User: A tryptophan sits amid the site my minibinder is modelled against, on a DUF4411 family protein from Lactobacillaceae.

Target: MVFDINKGKYILDSNSFIAPSRSYYKLEIMPTYWEWLSNHRNDGLVIPKIVYDELINNDDELSRWVKKNLSAIVFRDYEQNPNFWSEYSKVMNYIQNSGYYKNPGIENWMQDTKADPKIIAIAKIYDLQIVTFEQSAGNLSKKNPIKREPKIPDVAAEFGVNCIDLFKLEEFLKMVI

Starting binder: MTEKQEKAFIKTLMSVSDSSDEVKRKGYINFLIDEGFAEGKTKEELEKMSLDELFALFIRALK

Co-folded model of the target and the binder:
């Protein structure tokens, strides 16, 4: 099956694979979940290259599953779209200049290998929901800027991008396993 | 790319965000020359390229 971003609905962050693999859906304990996920990989899931590369770099059981089941549907073409780079720079400029953040959190996001700002940019330009377990840092304040890295839900909200967690995704895809 | 070159790439991308085509062209050309990603082109040759061509060259630096 050939990947088609026009049918994309949900873009997943790395922890949406890592957290379940280490806890409630360990691969050796609940292989049925991973079979289900693989069977639904063409049901609107978007796995950007930046997330895929992070997952396969770990060289563990999850990495092997990801290579086997997701490699053919990795979304790579966003890097060829000038609108992606424009939106990515807007996200990074917001983090630097909003007044809600300070270093080292800002510098953490200012790395080419950091997926979070790229995930938000991709979700914005392709009209996707982000799948993440990240929680909001709470009240953003210019009086008390956050030193820790920004949280995806907070930044995504600034750009009009909705976030759901993996359990909500399972509900939307009507998982019965 | 070295860490220094990656920082310069990101800084350039951010600095030309929401800017005029002239500012974008200048930003891309300066990066390509200063960081060594001009692929043998002179500043004068780069200045003759379209904005789209300059952007493509700029993105190619990530390889």
């Amino acid at each position: 099956m050939v990947f088609d971003i026009n049918k994309g609905k949900y873009i997943l962050d790395s922890n949406s694979f890592i957290a379940p693999s280490r806890s409630y859906y360990k691969l050796e304990i609940m292989p049925t979940y991973w079979e289900w996920l693989s069977n639904h990989r063409n049901d609107g899931l978007v796995i950007p290259k930046i997330v895929y590369d992070e997952l396969i770099n770990n060289d563990d059981e999850l990495s092997r599953w990801v290579k086997k089941n997701l490699s053919a549907i990795v979304f790579r073409d966003y890097e060829q779209n000038p609108n992606f780079w424009s939106e990515y720079s807007k996200v990074m400029n917001y983090i630097q200049n909003s007044g809600y953040y300070k270093n080292p959190g800002i510098e953490n996001w200012m790395q080419d290998t950091k997926a979070d700002p790229k995930i938000i940019a991709i979700a914005k330009i392709y009209d996707l929901q982000i799948v993440t377990f990240e929680q909001s840092a709470g009240n953003l304040s210019k009086k008390n800027p956050i030193k820790r890295e920004p949280k995806i839900p907070d930044v995504a909200a600034e750009f009009g991008v909705n976030c759901i967690d993996l359990f909500k995704l399972e509900e939307f895809l009507k998982m019965v396993i | 790319m070295t860490e220094k070159q990656e920082k310069a790439f990101i800084k350039t991308l951010m600095s030309v965000s929401d800017s005029s085509d002239e500012v974008k062209r200048k930003g891309y050309i300066n990066f390509l020359i200063d960081e060594g990603f001009a692929e043998g082109k002179t500043k004068e040759e780069l200045e003759k390229m379209s904005l789209d061509e300059l952007f493509a060259l700029f993105i190619r630096a990530l390889k």

What surrounds that tryptophan?

Advisor: Target W85 lies on a helix, meeting F9 and L13 from binder helix 1 and F55, I59 and L62 from helix 4. Every residue we discuss numbered above 63 is the target's; the rest are the binder's. All structures and outcomes here are computed predictions, untested by experiment.

User: What do S17A and F55L do?

Advisor: This step is predicted to be strongly deleterious. S17, on helix 1, hydrogen-bonds to target S89, while F55 rests against P82 and W85. With the hydroxyl and ring gone, the binder has no reliable placement. The start remains the incumbent, the best design so far.

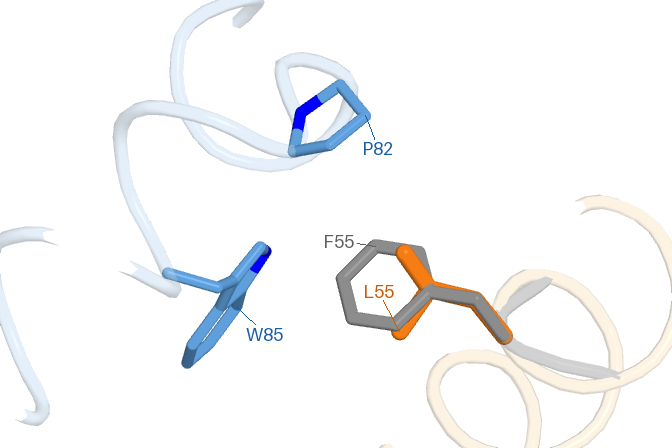
F55L overlaid on the earlier pose, with the old side chain gray, the new one orange, and target P82 and W85 blue. Only one of the repeated predictions is pictured each time, with dashes for its possible hydrogen bonds; a bond that most other predictions lack is treated as absent in the text.

User: And L13P with D18E?

Advisor: The pair is predicted to be strongly deleterious. L13 lies against target W85 and Y88, and loop residue D18 forms a salt bridge with K90. No dependable pose emerges; proline may disrupt helix 1, though its effect isn't isolated.

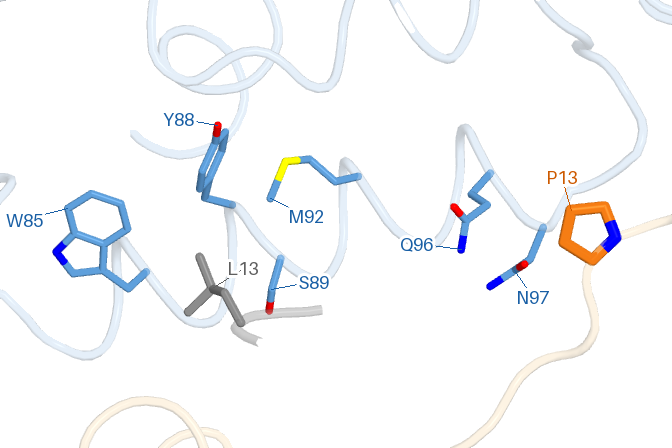
L13P on the earlier pose, near target W85, Y88 and S89.

User: What about E6L and D18F?

Advisor: That is predicted to be deleterious. It removes a helix 1 negative charge near target D112, but also the acid pairing with K90. Where the greasy replacements would sit is uncertain.

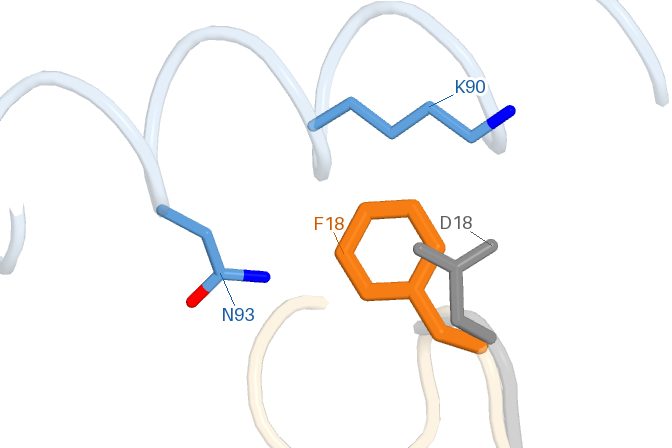
D18F on the earlier pose, beside target K90 and N93.

User: I10Y with S17E?

Advisor: The effect is predicted to be severely deleterious. I10, on helix 1, nestles among target M92, M110, Q111 and D112, and S17 bonds to S89. Larger side chains may crowd these spots, but the variant's pose is too uncertain to tell.

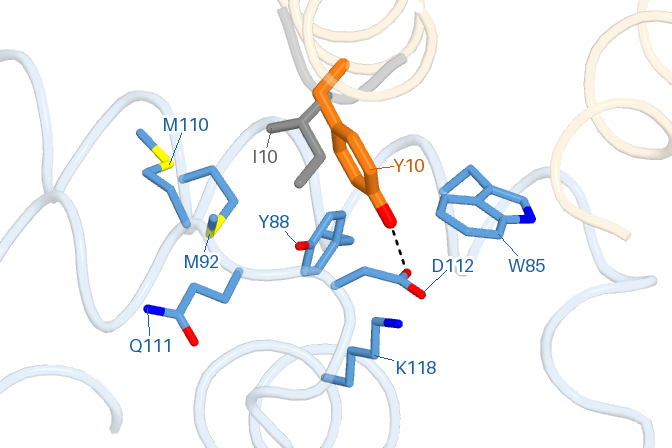
I10Y among target W85, Y88, M92, M110 and D112.

User: How do M14N and S17D fare?

Advisor: They are predicted to be deleterious. M14, on helix 1, touches target M92, N93, Q96 and M110. Asparagine may suit those methionines poorly, and aspartate lacks serine's hydroxyl for S89. No convincing pose results.

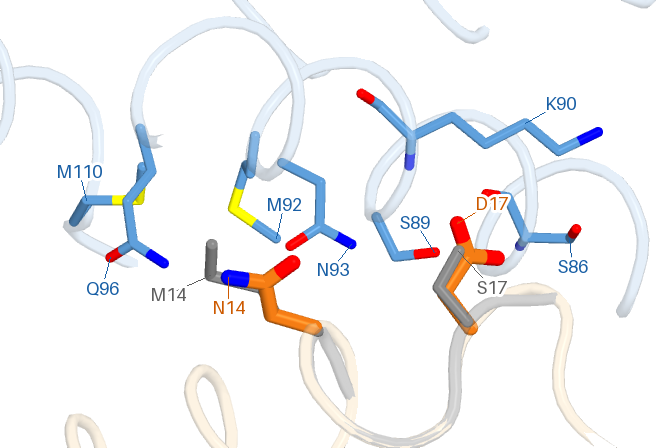
M14N and S17D on the earlier pose, near target S89, M92, N93 and M110.

User: F9L and I59E?

Advisor: This combination is predicted to be strongly deleterious. Both original residues press against target W85, and the variant finds no settled position. A charge against the indole ring could be costly, as could losing phenylalanine's broad surface.

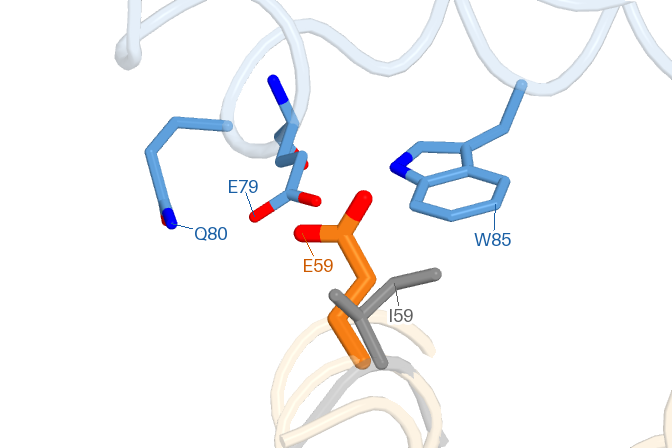
I59E on the earlier pose, beside target E79, Q80 and W85.

User: What about M14V with L62R?

Advisor: The step is predicted to be beneficial, and both mutations enter the incumbent. V14 keeps target M92 and M110 but gives up N93 and Q96. R62 still lies against W85 and adds salt bridges to E79 and D112, despite nearby positive K118. Arginine plausibly suits this spot because its stem covers the ring while its tip reaches the acids, though neither mutation is assessed alone. Meanwhile, binder I10 trades Q111 for W85 and Y88, F55 leaves W85, and D18 loses its K90 bridge.

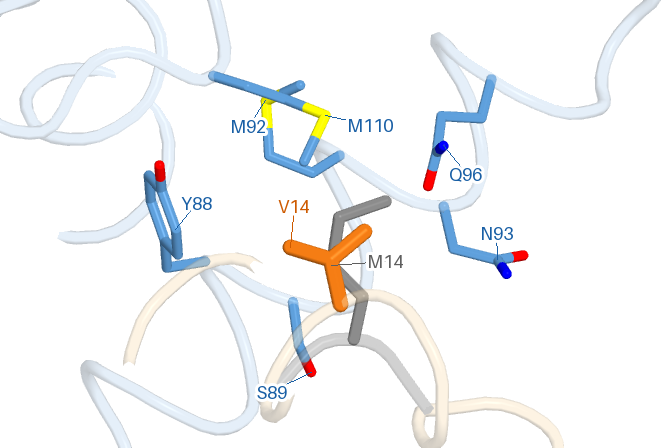
M14V beside target M92, N93, Q96 and M110.

User: D18E and I59F?

Advisor: Against the new incumbent, this is predicted to be strongly deleterious. D18 now only grazes target N93, whereas I59 fits against P82 and W85. Phenylalanine may be too bulky there, but no trustworthy pose shows it.

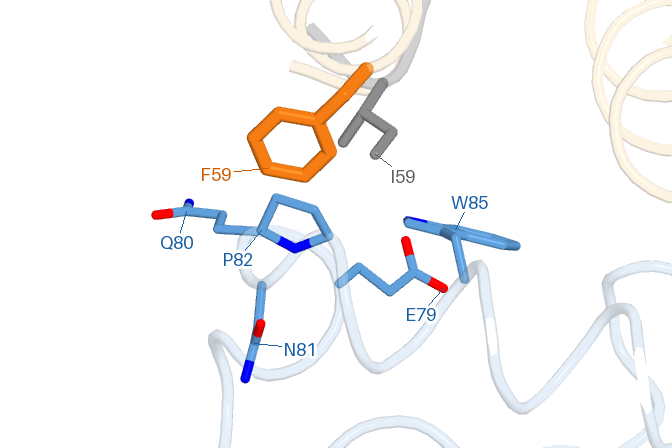
I59F near target E79, Q80, P82 and W85.

User: I10T with I59L?

Advisor: Together they are predicted to be severely deleterious. L59 retains target P82 and W85, but T10 loses W85 and D112 and merely brushes Y88 and M110. That suggests position 10 needs more hydrophobic surface than threonine offers.

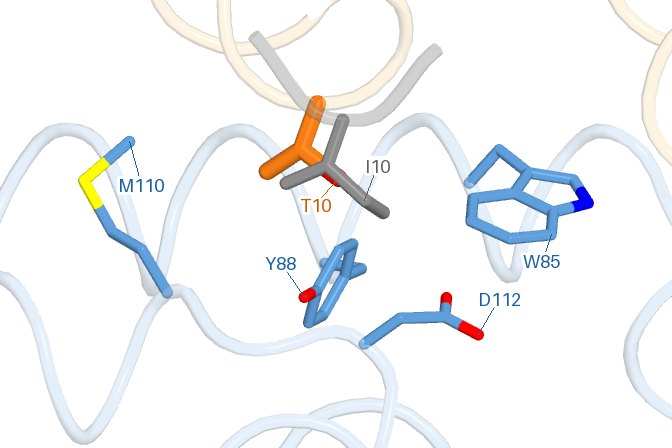
I10T among target W85, Y88, M110 and D112.

User: And I59V with R62K?

Advisor: This is predicted to be deleterious. V59 keeps its partners, and K62 keeps target W85 and D112 but loses the E79 bridge. Lysine's single amine may not span both acids as arginine's broad tip does. Binder I10 also loses M110.

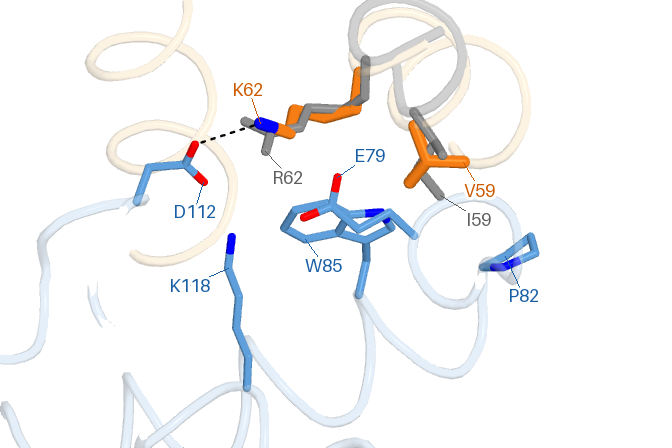
R62K and I59V with target E79, P82, W85, D112 and K118.

User: F9I plus D18F?

Advisor: The change is predicted to be strongly deleterious. It takes an aromatic ring off target W85 and adds one to the loop skimming N93. The placement becomes unreliable, leaving the cause open.

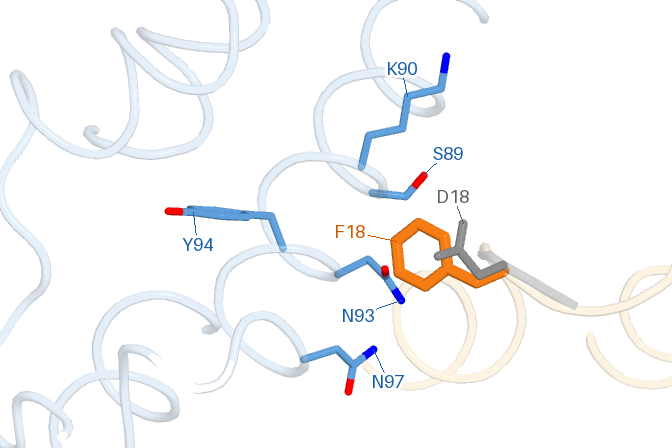
D18F on the earlier pose, near target K90, N93 and Y94.

User: What do I10A and R62V do?

Advisor: They are predicted to be severely deleterious. Alanine offers little to fill I10's space by target W85, Y88 and M110, and valine cannot bridge E79 and D112. Either loss might explain why no clear pose forms.

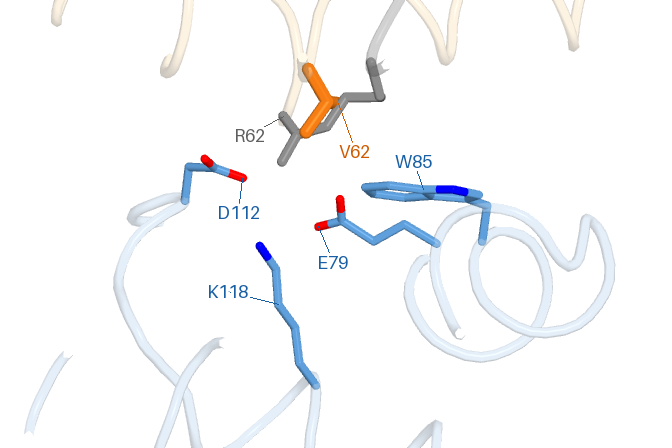
R62V beside target E79, W85, D112 and K118.

User: L13I and I59V?

Advisor: This step is predicted to be deleterious. I13 still meets target W85, Y88 and S89, and V59 still meets P82 and W85, so their contacts don't explain it. Elsewhere, binder I10 loses M110 and E6 stops leaning on D112, while F55 regains W85.

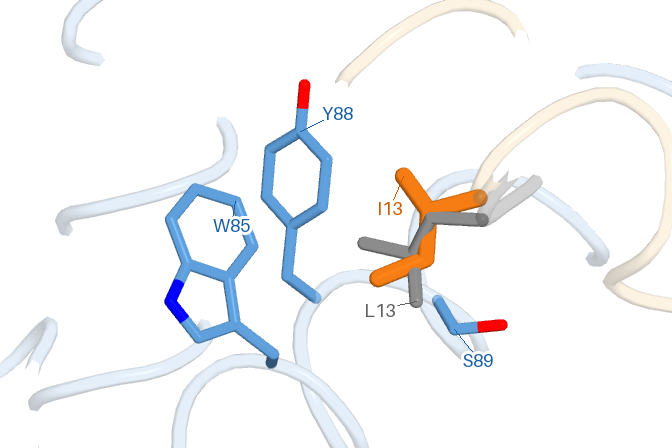
L13I against target W85, Y88 and S89.

User: How about L13Q and I59V?

Advisor: That pairing is predicted to be strongly deleterious. The binder shifts: Q13 touches target M110 and makes a backbone hydrogen bond with Q96, while V59 moves to Y88, S89 and M92. Both leave W85. Since the previous step shares I59V, glutamine fares worse than isoleucine, probably because its amide suits the aromatic patch poorly.

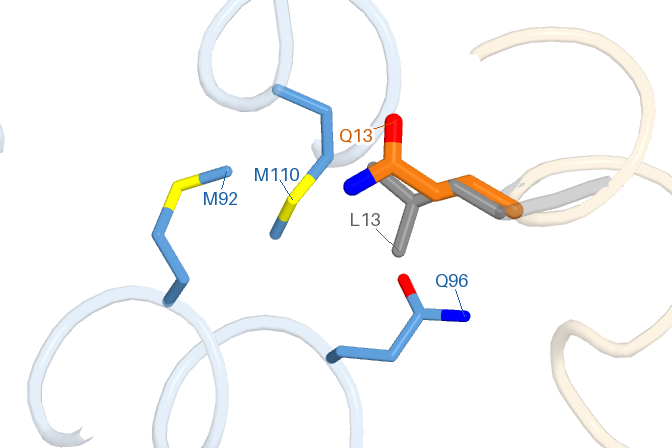
L13Q near target M92, Q96 and M110, with the old binder overlaid on the new pose.

User: E6G with K63Q?

Advisor: This is predicted to be beneficial, so both mutations join the incumbent. E6 holds a negative charge against target D112, which G6 scarcely reaches. The terminal K63 only skims Q80, and Q63 has no lasting contact. Relief of repulsion is a plausible reason, although the mutations aren't separated, and E6L also removes that charge yet loses alongside D18F.

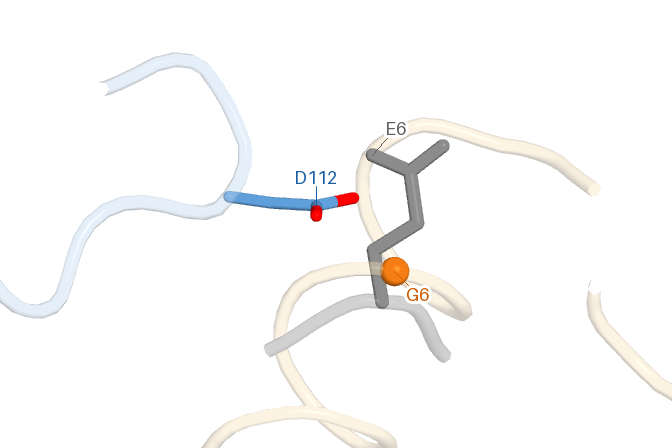
E6G beside target D112.

User: S17V and D52K?

Advisor: The result is predicted to be strongly deleterious. In this incumbent S17 hydrogen-bonds to target N93; V17 just rests against S89, K90 and N93. Binder I10 also loses W85 and D112. Position 52, on helix 4, has no persistent target contact either way, so any effect there is presumably indirect.

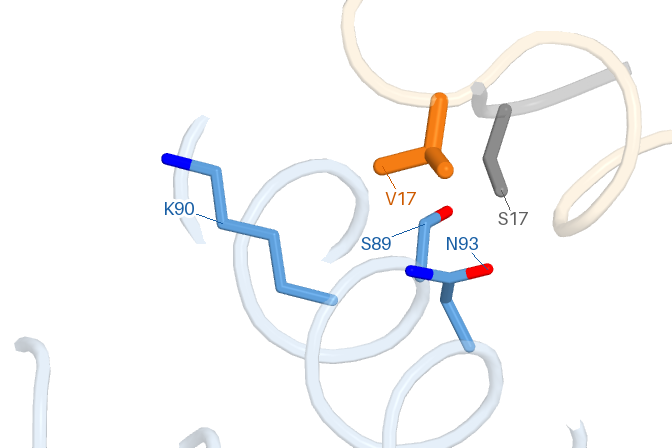
S17V against target S89, K90 and N93.

User: And S17V with D18N?

Advisor: It is predicted to be deleterious. V17 again loses the hydrogen bond to target N93. N18 forms one where D18 simply touches that residue, apparently without making up the difference.

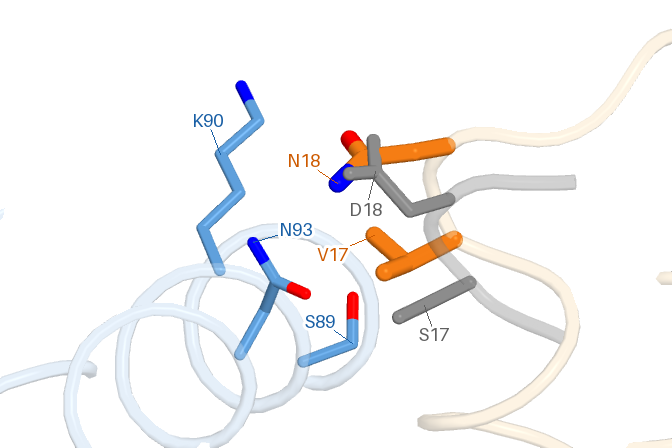
S17V and D18N beside target S89, K90 and N93.

User: D52K plus I59H?

Advisor: These mutations are predicted to be severely deleterious. D52 has no stable target partner, while I59 covers P82 and W85. Polar histidine may fit that surface badly, but the pose is unresolved and D52K could contribute.

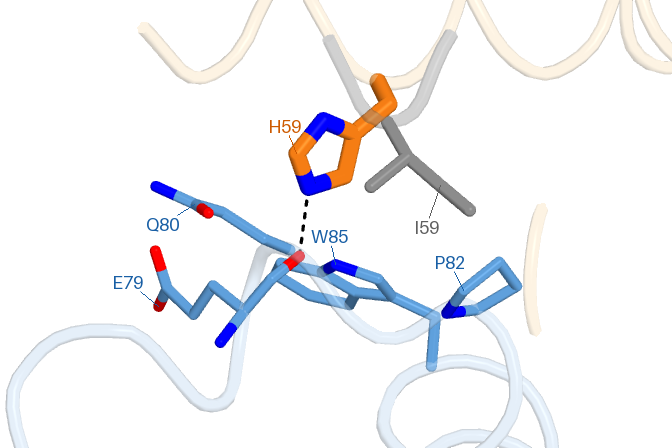
I59H near target E79, Q80, P82 and W85.

User: F55L with R62F?

Advisor: The step is predicted to be strongly deleterious. L55 hardly reaches target P82, and F62 touches E79, W85 and D112 without arginine's salt bridges. Binder I10 and L13 also lose W85, and S17 its N93 bond, suggesting disruption across the interface.

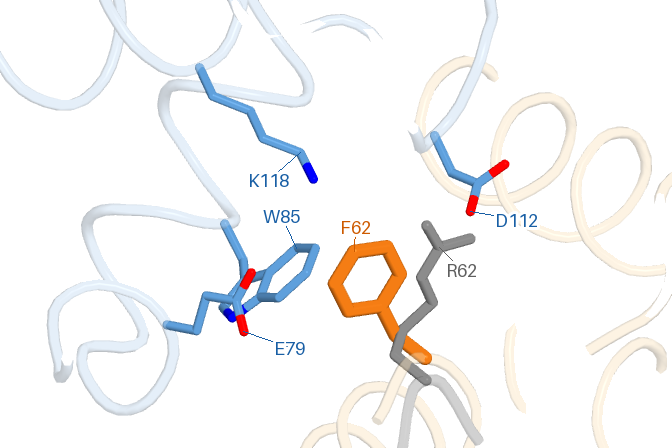
R62F among target E79, W85, D112 and K118, with the old binder overlaid on the new pose.

User: Which design comes out best?

Advisor: The incumbent carrying E6G, M14V, L62R and K63Q, predicted to be far better than the start, with a confidently modelled interface.

Its sequence: MTEKQGKAFIKTLVSVSDSSDEVKRKGYINFLIDEGFAEGKTKEELEKMSLDELFALFIRARQ

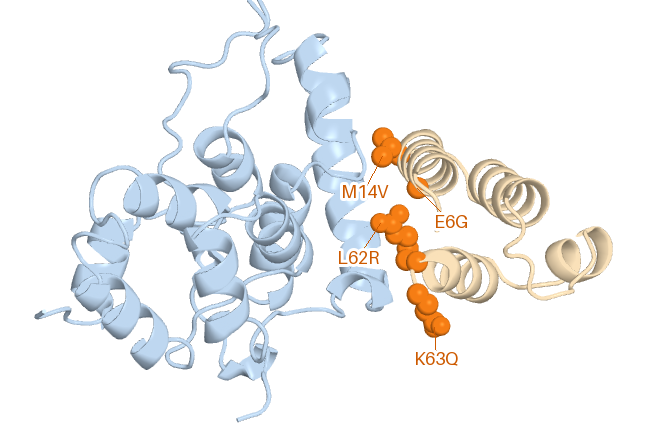
The final complex, with the target pale blue, the binder pale orange and side chains differing from the start as orange spheres.

User: What does this target want from a binder?

Advisor: The predictions favor hydrophobic cover around target W85, Y88 and P82, supplied by binder F9, I10, L13, F55 and I59, with compact V14 against M92 and M110. They favor arginine at 62, lying on W85 while bridging E79 and D112, and a small hydrogen-bonding serine at 17 near N93. An acid at 6, facing D112, seems best avoided.

They disfavor polar residues in the hydrophobic patch, resizing 10 or 59, removing the rings at 9 and 55, and replacing S17 or R62, even conservatively. Because the mutations come in pairs, each single-position preference remains an inference.